# Shaping a nanobody against a winged helix-turn-helix regulator

Let's begin with a tyrosine. It sits on a strand of our target, a winged helix-turn-helix transcriptional regulator from Periweissella, and offers a partner both an aromatic ring and a hydroxyl. Nearby lie an acidic loop and a helix bearing phenylalanines.

Here is the target: MAPKNNLATIFFAYHEFAEVADFTAFNLNKNQHRILFLAELVPGLTIKQLLETLRISKQAFNVLFRNLAERDLVYLTPDPQDKRSKVINLTPAGLTMITEINRGQAAIIDGILAENNGDWGLALHQLASMYLTHMQE

And here is our starting binder, a 118-residue nanobody: QVQLQESGGGLVQAGGSLRLSCAASGYTVSDYTNGWYRQAPGKEREFVAAIFADGGTNYADSVKGRFTISRDNAKNTVYLQMNSLKPEDTAVYYCAAQDRRDVDLDYWGQGTQVTVSS

In silico complex, binder last:
Amino acid sequence: MAPKNNLATIFFAYHEFAEVADFTAFNLNKNQHRILFLAELVPGLTIKQLLETLRISKQAFNVLFRNLAERDLVYLTPDPQDKRSKVINLTPAGLTMITEINRGQAAIIDGILAENNGDWGLALHQLASMYLTHMQE
Amino acid sequence: QVQLQESGGGLVQAGGSLRLSCAASGYTVSDYTNGWYRQAPGKEREFVAAIFADGGTNYADSVKGRFTISRDNAKNTVYLQMNSLKPEDTAVYYCAAQDRRDVDLDYWGQGTQVTVSS
Repeated sequence: MAPKNNLATIFFAYHEFAEVADFTAFNLNKNQHRILFLAELVPGLTIKQLLETLRISKQAFNVLFRNLAERDLVYLTPDPQDKRSKVINLTPAGLTMITEINRGQAAIIDGILAENNGDWGLALHQLASMYLTHMQE
Repeated sequence: QVQLQESGGGLVQAGGSLRLSCAASGYTVSDYTNGWYRQAPGKEREFVAAIFADGGTNYADSVKGRFTISRDNAKNTVYLQMNSLKPEDTAVYYCAAQDRRDVDLDYWGQGTQVTVSS
């Protein structure tokens, strides 16, 4: 099944992108995965920036953080620019975990892009079609 | 109540070594993320090293290979072994503990002065 237009392409490609990340095999929920992903992607990520990006409350973040920190995947350091704010950091174990998840996800995405001769429009269309096919099953 | 007491600071020649100790009470060091920070005059406090509950460690690039964080669980003490000291390592060194269950709970020692002369 193919996406109808560019809006459907973007919408279903986004959902398929989330499906290709194998975070459940690493005993993460979606928001825990997103925390590790952003902490790796954005050096110096503050908790404030993370709450705004994920659109979650500090209370919701505390629950997610507790689980990740109890697993020694993340830790906090003071924000040098704001004494009341903190930066979230990956431990070596956290970095290893997100690097493995990222490698698997990137391999799938890079493969799809290569199948479409580097054309992102066609690659996104293929990702969307993969999601729509799974919905039909 | 949580208390952290640093010791082992002092004056040392460039190239020398010091070992800092952080005696902790009110919590078990192996259950917390413990770390060392430093602040030179006129500069912001910066991360130096951390040791995690699982024994893993992380270091600032500026000290990697020269400094080693460790702990002795029987003494409930965290250490920072500082080798190949440089004048730019001169700072007040603080030990800190982060409660892994509450983002707002961290604890700090009083600080110990390290001065590295050229």

All the structures and binding outcomes we will see come from computation, and none is measured. Numbering runs sequentially along each chain, without an antibody scheme. Each trial mutates the best design so far, which we call the parent.

## Trial 1: R100L

We start in the binder's CDR3. R100 forms a salt bridge with target D72, hydrogen-bonds to the backbone of A69 and E70, and rests against A69. R100L is expected to lower affinity, so we keep the parent.

The variant cannot be placed confidently on the target. Leucine probably suits this polar helix end poorly, having no way to hydrogen-bond through its side chain.

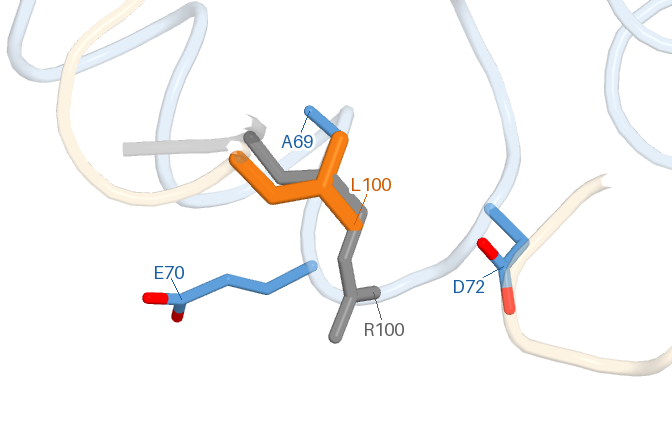
R100L, laid onto the parent's pose near target A69, E70 and D72, with the old side chain gray, the new one orange and target residues blue. Here and below, any dashes link polar atoms that lie close in one sampled model; the text counts only contacts that most of the models share.

## Trial 2: D106Q

Also in CDR3, D106 pairs with target K86 in a salt bridge. D106Q is classed by the prediction as strongly affinity-lowering.

No reliable complex emerges. Glutamine is longer and neutral, which suggests that the lysine needs a negative partner at aspartate's reach.

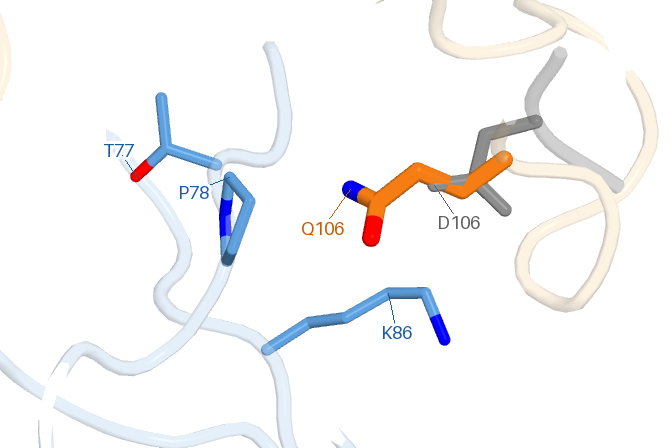
D106Q beside target T77, P78 and K86.

## Trial 3: F52T and V103F

F52, in the binder's CDR2, lies against our tyrosine, target Y75, along with T91 and P92. V103, in CDR3, nestles among target F61, N62, F65 and L76, its backbone bonded to K86. With F52T and V103F, the predicted interface is far worse than the parent's.

The binding arrangement becomes uncertain. Threonine may cover too little and phenylalanine may crowd the pocket, but we cannot separate the two effects.

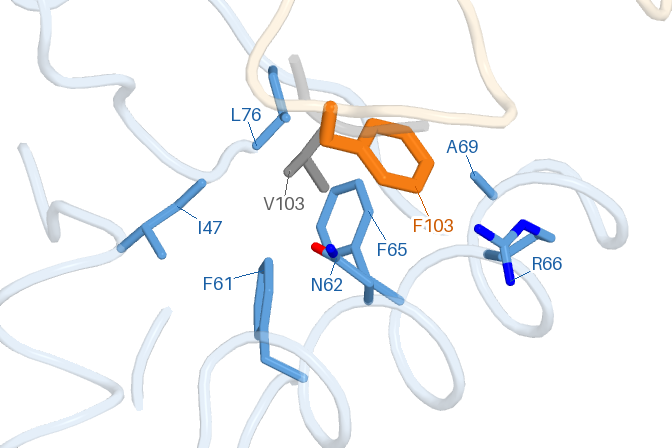
V103F among target I47, F61, N62, F65, R66, A69 and L76.

## Trial 4: F52Y

Now binder F52, on target Y75, T91 and P92, changes alone. The F52Y variant shows much poorer modelled binding.

We get no dependable structure, although we have added only a hydroxyl. Perhaps the ring's tip has no room for it, or no polar partner.

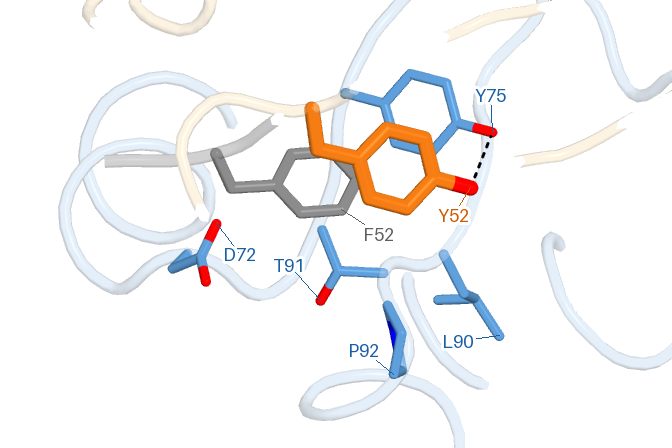
F52Y with target D72, Y75, L90, T91 and P92.

## Trial 5: R100H and D104G

Here the binder's R100, which holds target A69, E70 and D72, becomes histidine, while D104, salt-bridged to target K58, becomes glycine. Predicted affinity falls steeply.

The model finds no convincing fit. The side chains behind both salt bridges are gone, and glycine may loosen CDR3, so either mutation could be responsible.

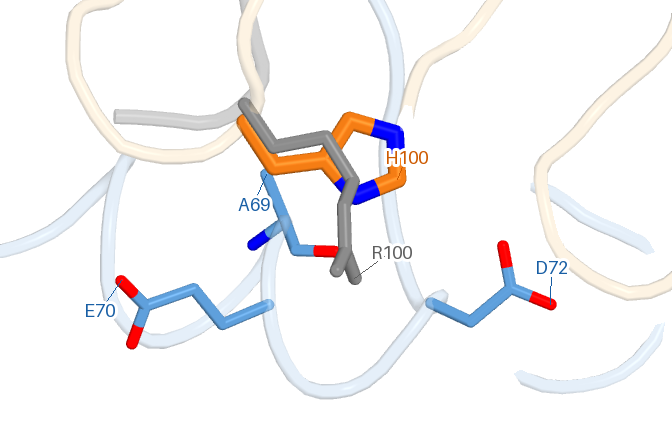
R100H near target A69, E70 and D72.

## Trial 6: A53R and R100H

A53, in the binder's CDR2, makes a backbone hydrogen bond to target D72, the salt-bridge partner of R100. A53R with R100H is expected to raise affinity, and this becomes our parent.

R53 touches target E70 and bonds to its backbone, while H100 lies against A69 and E70. The new arginine may compensate for the old one near this acidic patch, though neither mutation earns sole credit. Since histidine is tolerated here, D104G looks more suspect in trial 5.

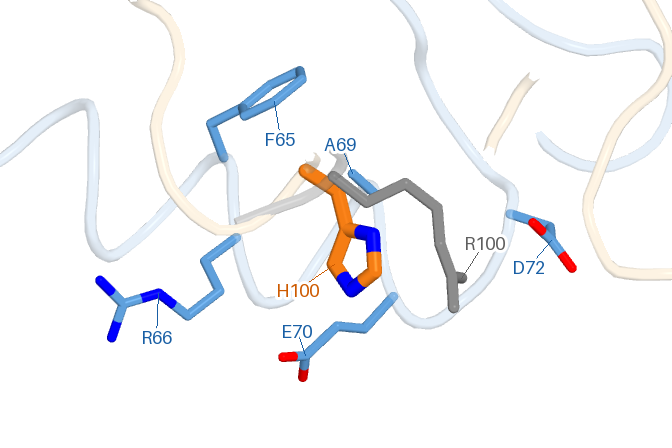
R100H beside target F65, R66, A69, E70 and D72.

## Trial 7: V103G

Back to binder V103, in the pocket around target F61, N62, F65 and L76. V103G is predicted to be strongly affinity-lowering.

The nanobody has no trustworthy placement. Removing the side chain presumably leaves a hydrophobic hollow empty and makes the loop floppier.

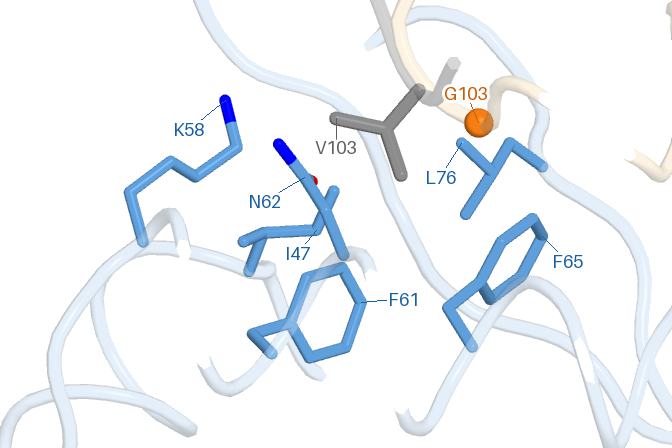
V103G amid target I47, K58, F61, N62, F65 and L76.

## Trial 8: N58D

The binder's N58, in CDR2, hydrogen-bonds to target Y75. With N58D, the modelled interface is likely better than the parent's, and we carry it forward.

D58 keeps that bond and also presses against Y75 and P92. Elsewhere, binder F52 reaches target D72, and V103 reaches I47. A carboxylate is a good acceptor for a tyrosine hydroxyl, which may settle the whole interface.

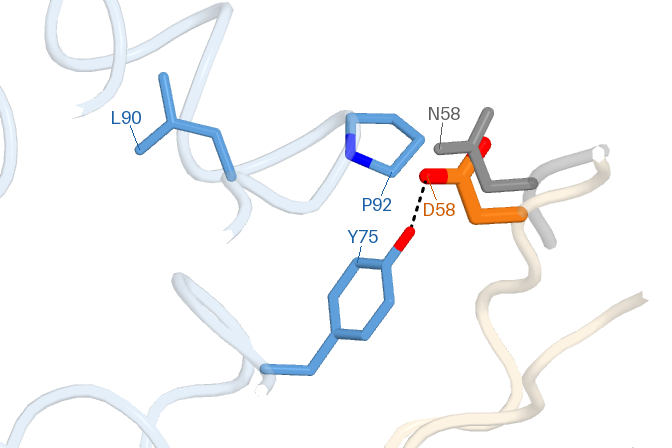
N58D with target Y75, L90 and P92.

## Trial 9: F52L and D58T

Binder F52 now contacts target D72, Y75 and T91, while D58 holds Y75 and P92. The variant with F52L and D58T shows far poorer predicted binding.

Its position on the target is unresolved. Losing both the ring and the carboxylate plausibly undermines the grip on Y75, but their shares are unknown.

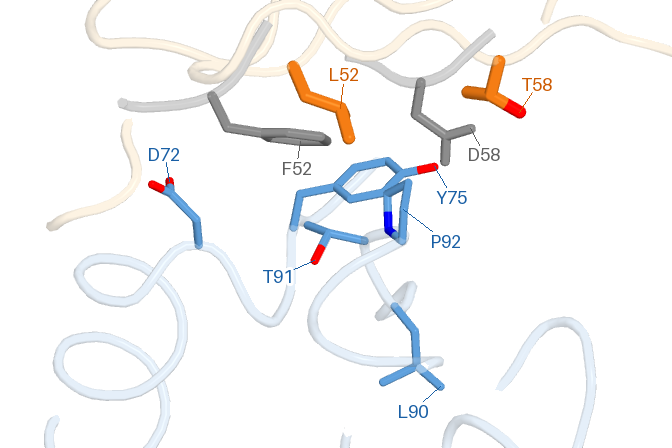
F52L and D58T near target D72, Y75, L90, T91 and P92.

## Trial 10: F52H

What about histidine for binder F52, against target D72, Y75 and T91? For F52H, computed affinity drops sharply.

Again we have no credible complex to inspect. A flat ring alone seems insufficient, and histidine may be too small and polar.

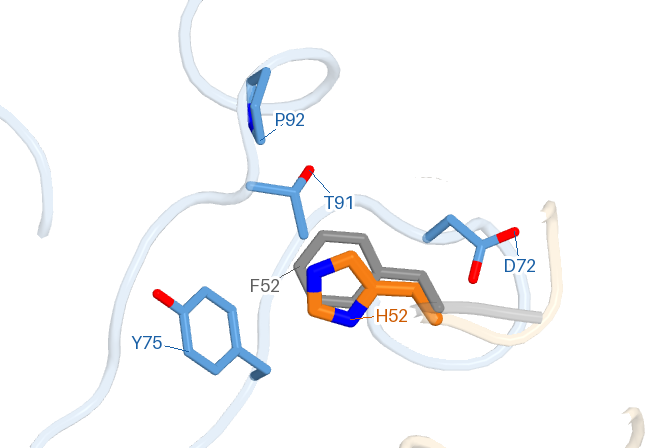
F52H, laid onto the parent's pose beside target D72, Y75, T91 and P92.

## Trial 11: F52M and D54G

We pair a mutation of binder F52, on target D72, Y75 and T91, with one of D54. This CDR2 aspartate bonds to D72 through its backbone, but also brings like charges together. F52M with D54G is expected to lower affinity.

G54 retains the backbone bond. M52 touches D72 and T91 but misses Y75, which binder A50 now contacts. Any relief of repulsion may be outweighed by the missing ring.

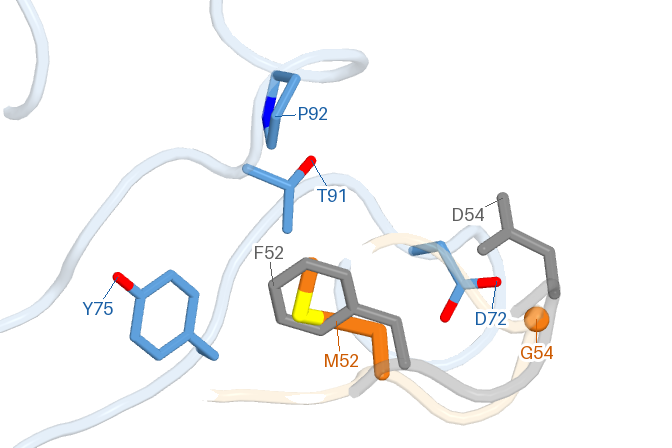
F52M and D54G with target D72, Y75, T91 and P92.

## Trial 12: D54K and V103I

Binder D54 still faces target D72, and V103 sits among I47, F61, N62, F65 and L76, with backbone bonds to N62 and K86. D54K with V103I comes out as affinity-enhancing in the prediction, giving us a new parent.

K54 keeps the backbone bond and contact with D72 without the like charge, though no salt bridge appears. I103 keeps its backbone bonds and touches target K58, with I47 dropping out in this model. Less repulsion and a fuller pocket could each contribute.

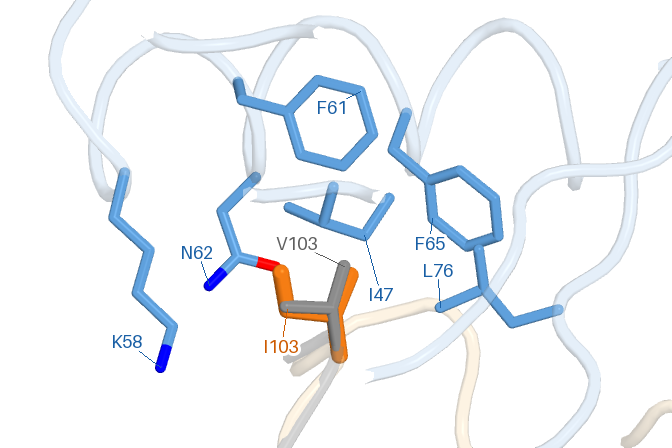
V103I among target I47, K58, F61, N62, F65 and L76.

## Trial 13: R53S

Binder R53 leans on target E70 and bonds to its backbone. For R53S, the computed interface is likely better, so we adopt it.

S53 makes a backbone hydrogen bond to target D72, and binder G55 and G56 join in. Binder Q98 also bonds to target K86, while E44 loses P80 and H100 loses E70. The small side chain seems to let CDR2 close around the aspartate.

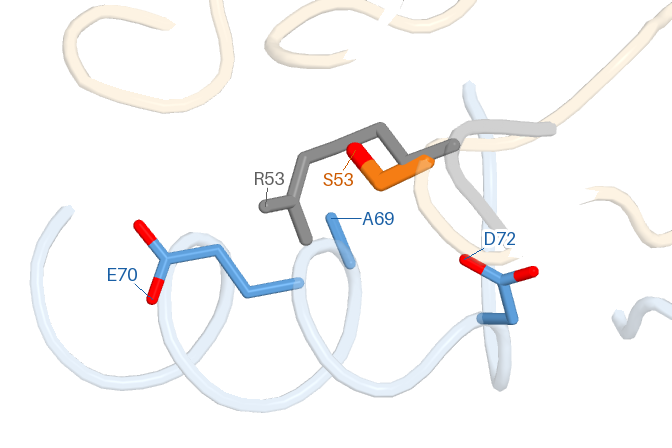
R53S near target A69, E70 and D72.

## Trial 14: I103L and D106N

Binder I103 fills the pocket, now touching both I47 and K58 of the target, and D106 pairs with K86. The variant with I103L and D106N shows poorer modelled binding.

L103 loses I47, K58 and the backbone bond to N62, and N106 only grazes K86. Bonds from binder G55, G56 and Q98 also disappear. Altered branching and lost charge are both plausible causes.

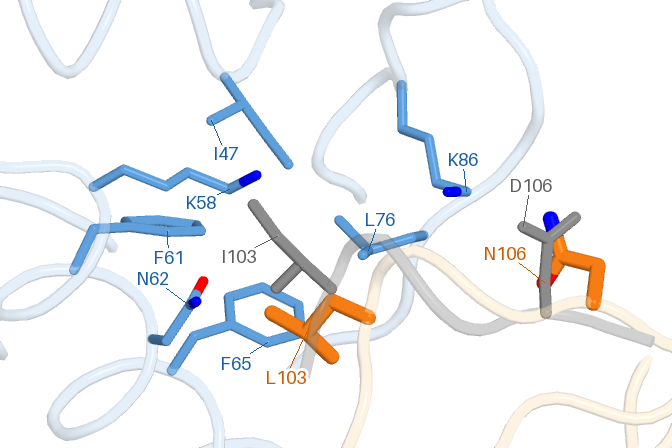
I103L and D106N with target I47, K58, F61, N62, F65, L76 and K86.

## Trial 15: D58L

Binder D58 hydrogen-bonds to target Y75 and lies against it and P92. With D58L, predicted affinity falls.

Leucine keeps the packing but cannot make the bond. Binder Q98 gains target L76, but in the framework Y37 loses T77, and F47 loses Y75 and T77. The polar bond probably helps align this face.

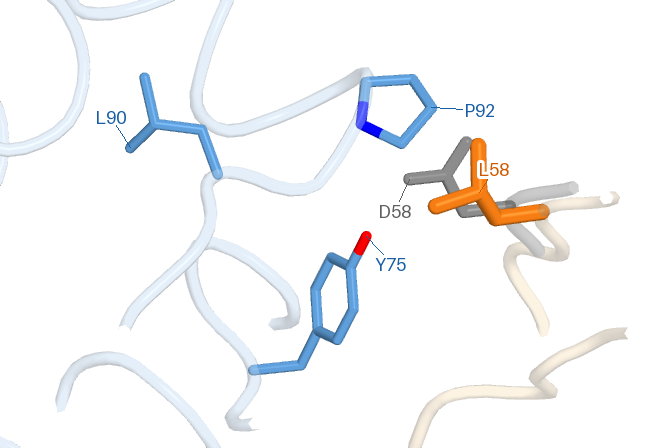
D58L beside target Y75, L90 and P92.

## Trial 16: F52N

We return to binder F52, against target D72, Y75 and T91. F52N is expected to lower affinity greatly.

No well-defined complex results. A small amide presumably cannot replace a broad nonpolar ring.

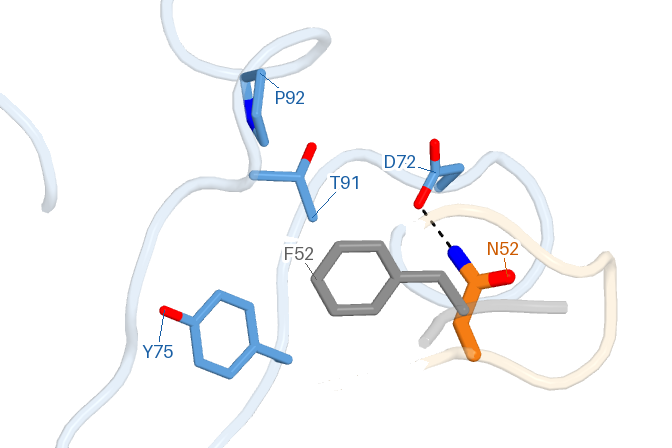
F52N with target D72, Y75, T91 and P92.

## What this target wants

Our best design comes from trial 13 and carries A53S, D54K, N58D, R100H and V103I. Its interface is modelled confidently, and it is predicted to bind far better than the start.

Here is its sequence: QVQLQESGGGLVQAGGSLRLSCAASGYTVSDYTNGWYRQAPGKEREFVAAIFSKGGTDYADSVKGRFTISRDNAKNTVYLQMNSLKPEDTAVYYCAAQDHRDIDLDYWGQGTQVTVSS

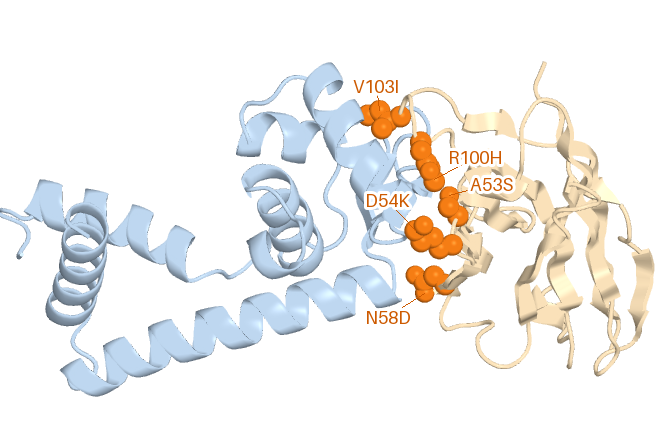
The whole final complex, with the target pale blue, the binder pale orange and side chains that differ from the start as orange spheres.

At target Y75, the predictions favor phenylalanine at binder position 52 and a hydrogen-bonding aspartate at 58. Every variant that replaces F52 fares worse, even the one with tyrosine. Framework residues Y37, F47 and W108, none of them mutated, extend the contact across target Y75, T77 and P78.

At target D72, they favor backbone hydrogen bonds from binder residues 53 to 56, with a small serine at 53. Lysine at 54 and histidine at 100 belong to the best design, though each arrived with another mutation.

In the pocket around target F61, F65 and L76, they favor a beta-branched hydrophobic residue at binder 103, here isoleucine. Beside it, D104 and D106 meet target K58 and K86, with the clearer evidence for D106.

The predictions argue against emptying that pocket, neutralizing those aspartates, or putting leucine at binder 58 or 100, where the target offers polar partners.